# Editing a minibinder against a probable 6-phosphogluconolactonase

Target, a probable 6-phosphogluconolactonase from asterids: MHSINDTVTAEQAAEDYEFLIRQLVRTRVINVSEINDCPKFDLVLLGMGPDGHIASLFPNHSVLNEKDQWVTFITDSPKPPPERITFTFPVINSASNVAVVVTGSSKAEAAHLAIDDIGPDSPQLPARMVQPIKGKLVWFLDAAAASRLDGIKASE

Starting binder: ELDFDNPEQVSSKEGLAAWLFKLDGNYYGLIYSDEDEDIPYMKDIEAESDEEAVEKFKKYLEEQ

Predicted structure:
Amino acid sequence: MHSINDTVTAEQAAEDYEFLIRQLVRTRVINVSEINDCPKFDLVLLGMGPDGHIASLFPNHSVLNEKDQWVTFITDSPKPPPERITFTFPVINSASNVAVVVTGSSKAEAAHLAIDDIGPDSPQLPARMVQPIKGKLVWFLDAAAASRLDGIKASE
Amino acid sequence: ELDFDNPEQVSSKEGLAAWLFKLDGNYYGLIYSDEDEDIPYMKDIEAESDEEAVEKFKKYLEEQ
């Protein structure tokens, strides 16, 4: 429900959160992926914007290419507020289960572009880049958000 | 049968989308409001069967 703790900088918030996760991994509260040493969460919950962003991973932003940090920050978010923290794709894609929740017709095209097999020339929306390595991905859509999906009659 | 990849959409009121699923033996209600598109809400549902979980989640939603 809340975006950012406004009592600290985005950089400090990202550092604090990553430090917490590293302690939970060290004490074996959280497992690690066998493939990339990222924390392996049991379930990651994401919303999606009409531009196809998830978490604070926005289209055409360099944050999409972060491979080393588990939690990072941006200061130039195209959607207010400009300062945000986010999980990175290595962490999201290391999860056992990922849920992407999308409602409303304003998001139907982005959902189509993120879900359907549109071929190799399709835009690379951040939501499309959610591809758990050894996990399940489930989209939770209302009828309006699902209205542009190819060949799918029942929404989830 | 409920599962993470076979959820049931539960009757939603205007502006409130909700789904029920089972993951690793536990039931979860997933609730999303258009008001805050960044953070879906998840509610643990204590139930012994899919049918009980559906009934409890519907009751919870009616009380919101």

All structures and outcomes here are computed predictions, with no experiment behind them.

## Trial 1

The edits are F to D at position 4, L to M at 23 and D to N at 36. Their predicted consequence is greatly weakened binding, and the starting design remains the template.

In the template, binder F4 reaches from a loop into a largely hydrophobic patch formed by target L43, N97, V98, A99, K136, V138 and F140. Binder L23 lies against target L43 and N97, while binder D36 hardly makes contact. The variant cannot be placed reliably. Putting a carboxylate in the patch is the likeliest cause, though that edit is not tested alone.

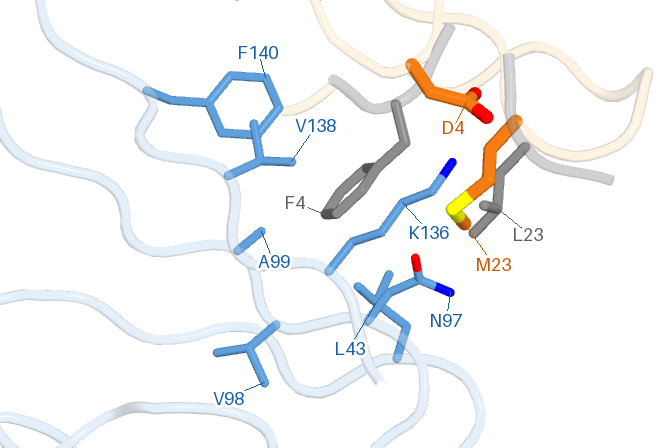
F to D at 4 and L to M at 23 near target L43, N97, V138 and F140, with old side chains gray, new ones orange and target residues blue. Only one of the repeated predictions is pictured each time, with dashes for its possible hydrogen bonds; the discussion ignores those that don't recur across predictions.

## Trial 2

This trial combines F to D at position 4, D to Q at 5 and Y to F at 32. The computed effect on binding is strongly unfavorable.

Again no dependable pose emerges. Besides losing the F4 ring, the binder gives up the charge that pairs D5 with target K136, and the hydroxyl of Y32, a strand residue resting on target V101 and T103. The shared edit with trial 1 adds to the suspicion on position 4.

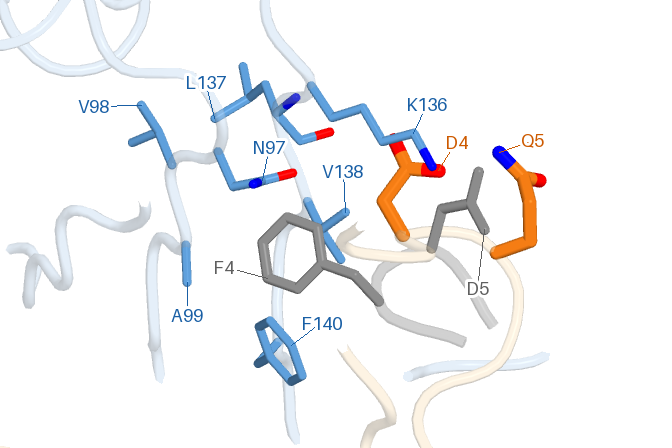
F to D at 4 and D to Q at 5, with the variant overlaid on the earlier pose near target K136, V138 and F140.

## Trial 3

The edits are W to F at position 19, D to E at 34 and E to P at 37. The bottom line is poorer predicted binding.

Binder F19 keeps target F140 and L141 but loses V101. Binder E34 trades a hydrogen bond to target T103 for a spot near the like-charged D142, and proline at 37 cannot maintain the salt bridge to target K79. These losses seem to outweigh a new hydrogen bond from binder D38 to target H53.

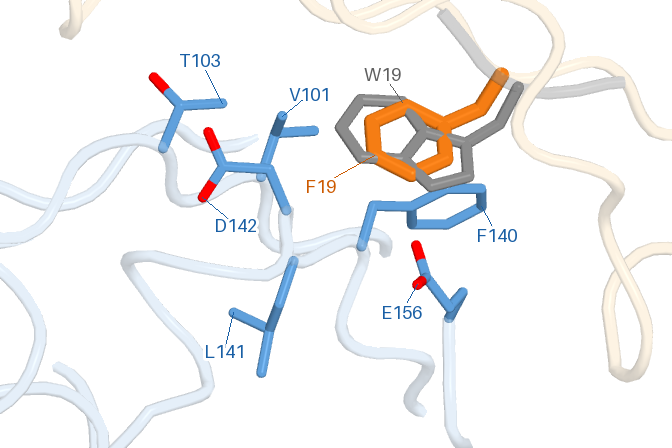
W to F at 19 near target V101, F140 and L141.

## Trial 4

Under L to F at position 23, D to S at 36 and P to A at 40, predicted affinity goes down.

Binder F23 meets the same target residues as the leucine, and position 36 stays marginal. The clearest change is at 40, where proline lies against target L46 and V101 but alanine makes no lasting contact. The proline may both supply nonpolar surface and stiffen its loop.

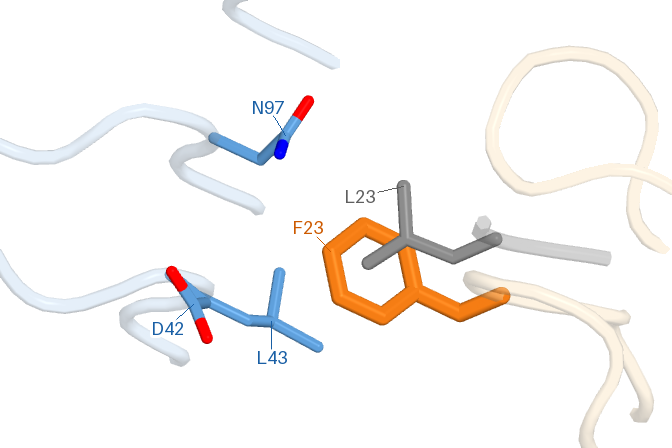
L to F at 23 near target D42, L43 and N97.

## Trial 5

Relative to the template, W to F at position 19, L to V at 30 and D to E at 34 give a better predicted binder. This becomes the template.

Binder F19 now keeps target V101, F140 and L141. The smaller V30 touches only target L45, giving up V101 and F140, and binder E34 settles against target T103 and G104. Binder Q9, A17 and F21 gain contacts with target D142, T103 and L43, respectively. Smaller side chains may let the strands sit closer. Two of these edits also appear in trial 3, so the difference there lies in replacing E37, keeping L30, or both.

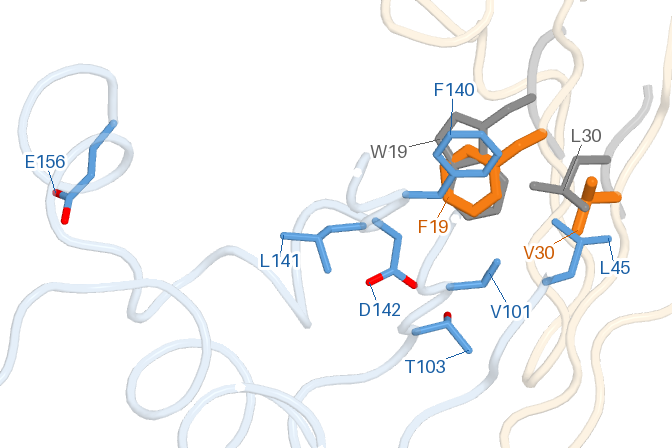
W to F at 19 and L to V at 30 near target L45, V101, F140 and L141.

## Trial 6

The expectation for D to Y at position 5 is that it weakens binding.

The salt bridge to target K136 disappears, the tyrosine finds no stable partner, and binder A17 slips off target T103. In this template, an aromatic ring appears to offer nothing in exchange for the charge.

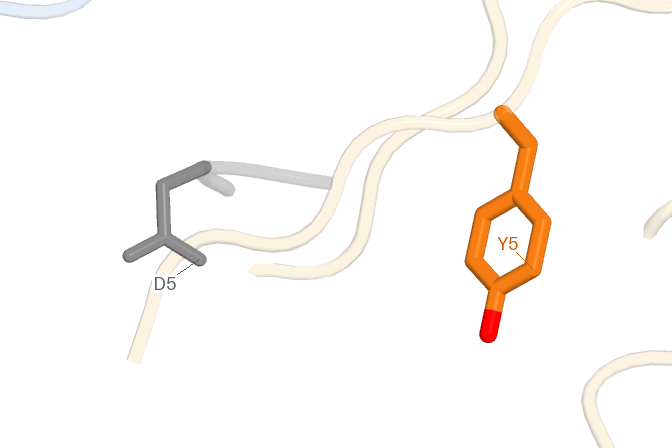
D to Y at 5, with the old binder overlaid on the new pose and no target residue near enough to draw.

## Trial 7

The predicted consequence of S to N at position 12 is roughly preserved binding, and the template stays.

Neither side chain on this first binder strand holds a contact with the target, which fits the neutral result. Binder Y32 loses contact with target V102 and T103 at no evident cost.

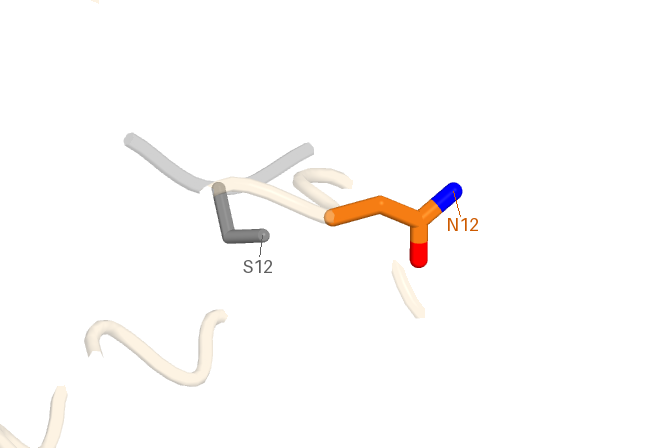
S to N at 12, with no target residue near enough to draw.

## Trial 8

For Q to L at position 9, the computed effect on binding is favorable. The edit is carried forward.

Like glutamine, the leucine lies against target D142, so its own contacts do not explain the gain. Farther away, binder Y32 gains a hydrogen bond to target K107, and binder E34 bonds to the backbone of target S105 and S106. The benefit may come from a small shift in how the binder sits.

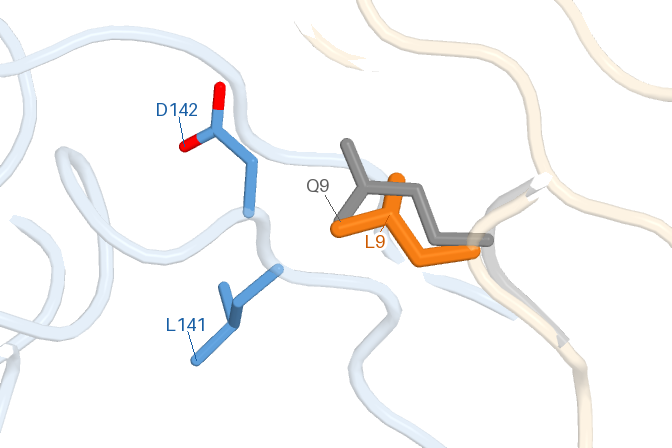
Q to L at 9 beside target L141 and D142.

## Trial 9

The edits are D to E at position 5, L to I at 9 and E to L at 37. The bottom line is much poorer predicted binding.

Binder E5 keeps the salt bridge to target K136, but I9 only grazes target L141 and D142. Binder E37 had nestled against target G49, P50, H53 and K79, with a backbone hydrogen bond to H53, and leucine holds none of this. Binder E34 also loses its bonds to target S105 and S106. Together with trial 3, this suggests that the target surface near K79 prefers an acidic partner.

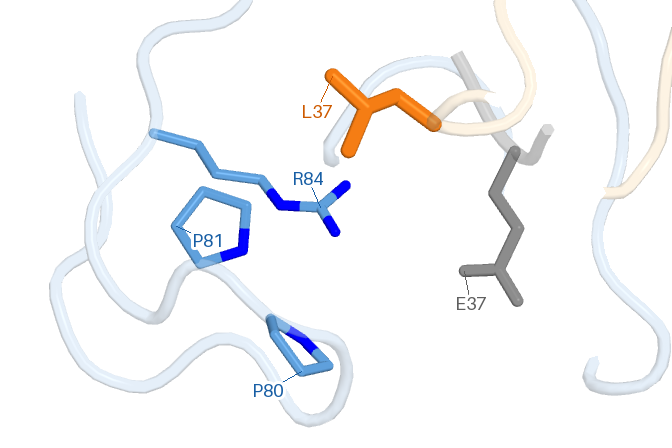
E to L at 37, with the old binder overlaid on the new pose near target P80, P81 and R84.

## Trial 10

Under E to S at position 1, V to I at 10 and S to N at 12, predicted affinity goes up. All three enter the template.

Binder positions 1 and 10 stay clear of the target. Binder N12 now hydrogen-bonds to target D142, which serine only brushed, and binder F19 and Y32 pick up target T103, although E34 loses its bonds to target S105 and S106. The asparagine was neutral in trial 7, so any benefit from it probably depends on L9 or the accompanying edits.

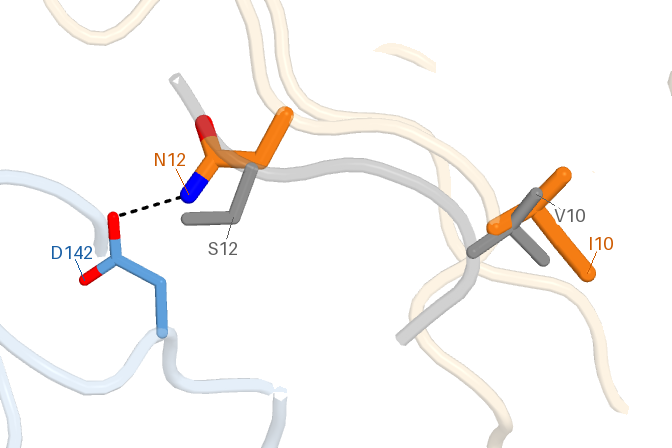
S to N at 12 and V to I at 10 near target D142.

## Trial 11

Compared with the template, L to R at position 9, F to L at 21 and V to W at 30 make a far poorer predicted binder.

No credible pose is found. In the template, binder L9 touches target D142 and E156, F21 covers target L43 and F140, and V30 meets target L45. A tryptophan may be too bulky for that last space, but the edits cannot be separated.

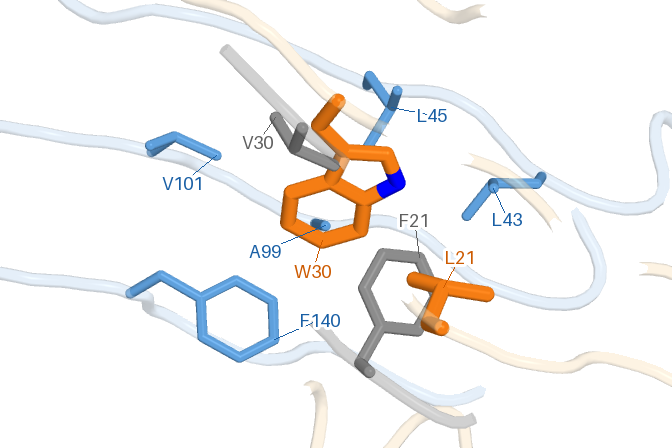
V to W at 30 and F to L at 21 near target L43, L45, V101 and F140.

## Trial 12

The expectation for F to T at position 21 is that binding stays about the same, so the template is kept.

The threonine still touches target F140, while target L43 loses contact with both this position and binder M42. An aromatic ring seems dispensable here, which makes position 21 a less likely culprit in trial 11.

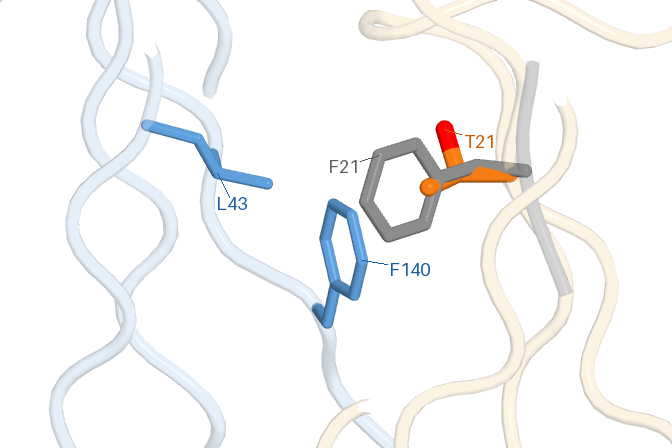
F to T at 21 near target L43 and F140.

## Trial 13

The edits are L to F at position 9, L to M at 23 and I to V at 39. The predicted consequence is severely weakened binding.

Binder F9 keeps target D142 but loses E156, and the bond from binder N12 to target D142 breaks. Binder M23 reaches target L43 as binder F21 leaves it, and position 39 remains peripheral. A ring at 9 may disturb the first strand, although these modest changes do not fully explain so large a drop.

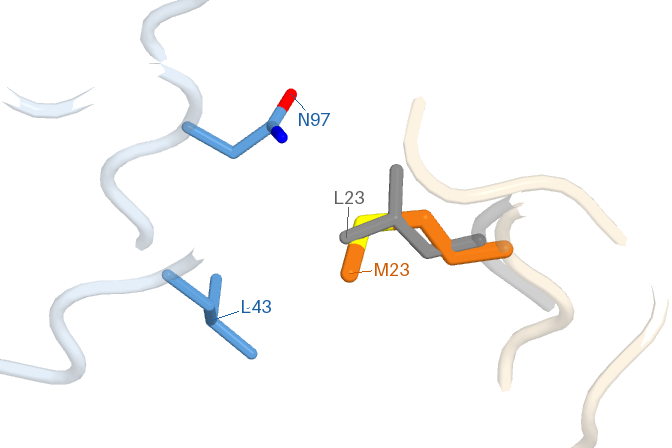
L to M at 23 near target L43 and N97.

## Trial 14

For S to M at position 1, A to V at 17 and E to D at 34, the computed effect on binding is very unfavorable.

Binder M1 stays off the target and V17 still touches target T103. The shorter D34 leaves target T103 and G104 and only skims K107. Binder Y32 loses its bond to target K107, and binder F19 loses target T103. Shorter reach at 34 or added bulk at 17 could each unsettle this region.

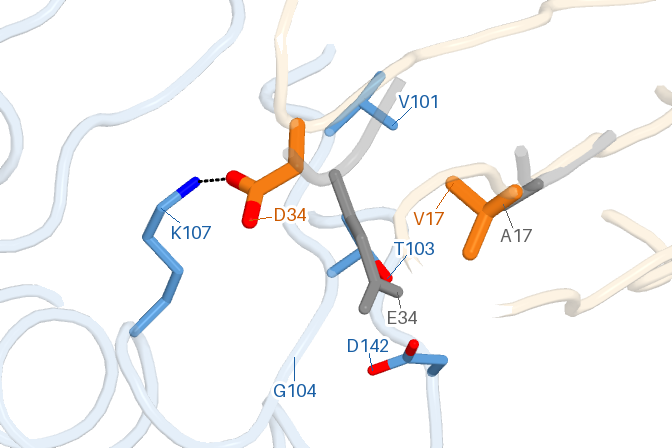
E to D at 34 and A to V at 17 near target T103, G104 and K107.

## Trial 15

This trial combines F to R at position 4, Y to L at 32 and E to K at 34. The bottom line is far poorer predicted binding.

The binder has no trustworthy placement. Arginine brings charge to the hydrophobic patch, leucine cannot reproduce the hydrogen bond to target K107, and lysine reverses a charge near that same residue. Any of these could contribute.

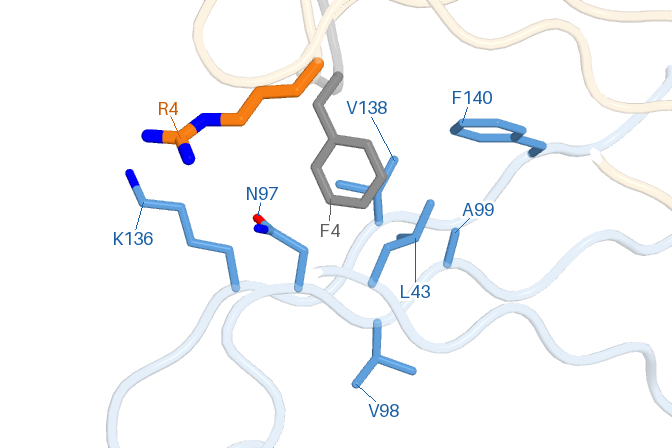
F to R at 4 near target L43, V98, A99, V138 and F140.

## Trial 16

Under F to W at position 4, D to N at 5 and A to G at 17, predicted affinity falls sharply.

Binder W4 occupies the patch but misses target K136 and F140, so a larger ring does not cover more. Binder D5 only grazes target K136 in this template, and N5 is similarly marginal. Glycine at 17 all but loses target T103 and may loosen its strand.

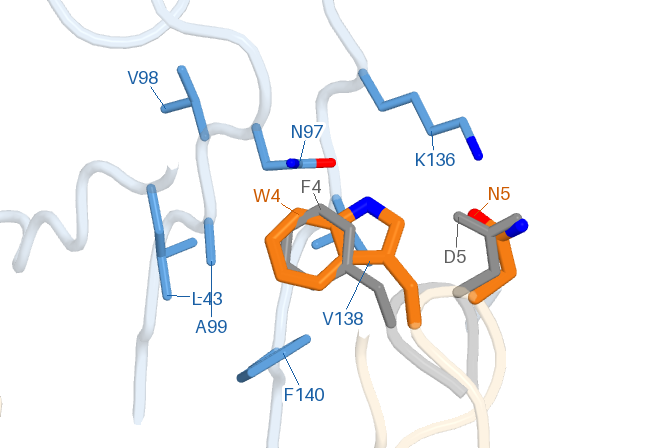
F to W at 4 and D to N at 5 near target L43, K136, V138 and F140.

## Trial 17

Against the template, D to P at position 5, Y to F at 32 and E to D at 34 yield a much poorer predicted binder.

Binder P5 gains target V138, but F4 loses target K136. Without a hydroxyl, binder F32 keeps target G47 and V101 while losing T103 and the bond to K107. Binder D34 drifts free, and binder L9 and N12 lose their links to target D142. As in trial 14, aspartate at 34 accompanies a broad loss of contacts.

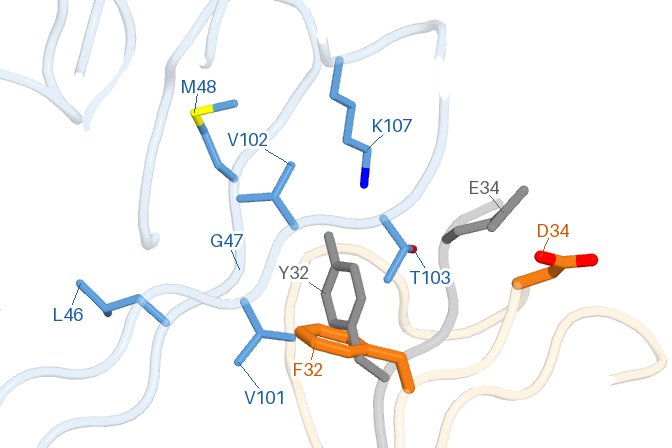
Y to F at 32 and E to D at 34 near target G47, V101, T103 and K107.

## Trial 18

The expectation for V to M at position 30, Y to R at 32 and I to M at 39 is that they greatly weaken binding.

Binder M30 adds target V101 and F140, and binder M39 reaches target L45. Binder R32 bonds to the backbone of target V101 but brings its positive charge close to target K107, while binder P40 loses target L46 and G47. Repulsion and a displaced loop plausibly outweigh the added nonpolar contact.

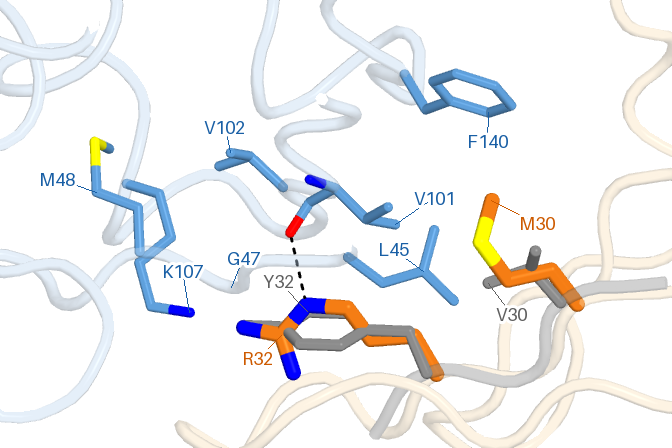
Y to R at 32 and V to M at 30 near target L45, V101, K107 and F140.

## The resulting design

The best design comes from trial 10 and includes the edits of trials 5 and 8. It has a confidently modelled interface and is predicted to bind far better than the start.

Final binder: SLDFDNPELISNKEGLAAFLFKLDGNYYGVIYSEEDEDIPYMKDIEAESDEEAVEKFKKYLEEQ

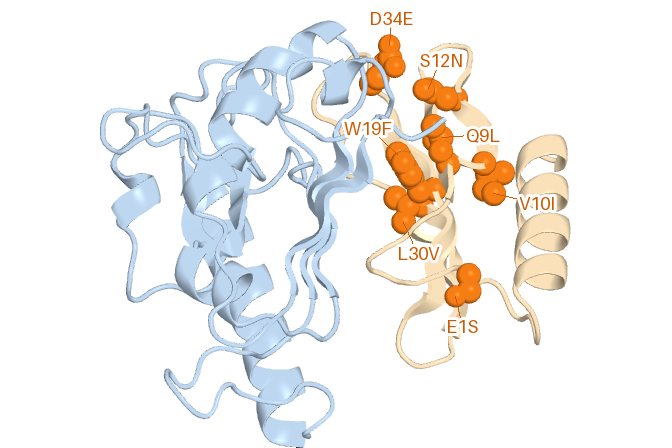
The final complex, with the target pale blue, the binder pale orange and side chains that differ from the start as orange spheres.

## What this target wants

The predictions favor a hydrophobic center, with binder F4 in the patch around target L43, V138 and F140. Binder F19, V30, P40 and M42 extend that coverage over target L43, L45, V101 and F140. Position 21 tolerates threonine, and extra bulk at 30 shows no benefit.

Around the center, the predictions favor binder Y32 bonding to target K107, E34 and a small A17 against target T103, and E37 pairing with target K79. Near target D142 they favor leucine at binder position 9, with asparagine at 12 as a hydrogen-bond partner.

They disfavor tyrosine at binder position 5. On the weaker evidence of combined edits, they also disfavor charge or tryptophan at 4, positive charge at 32 or 34, shortening E34, and replacing E37 or P40.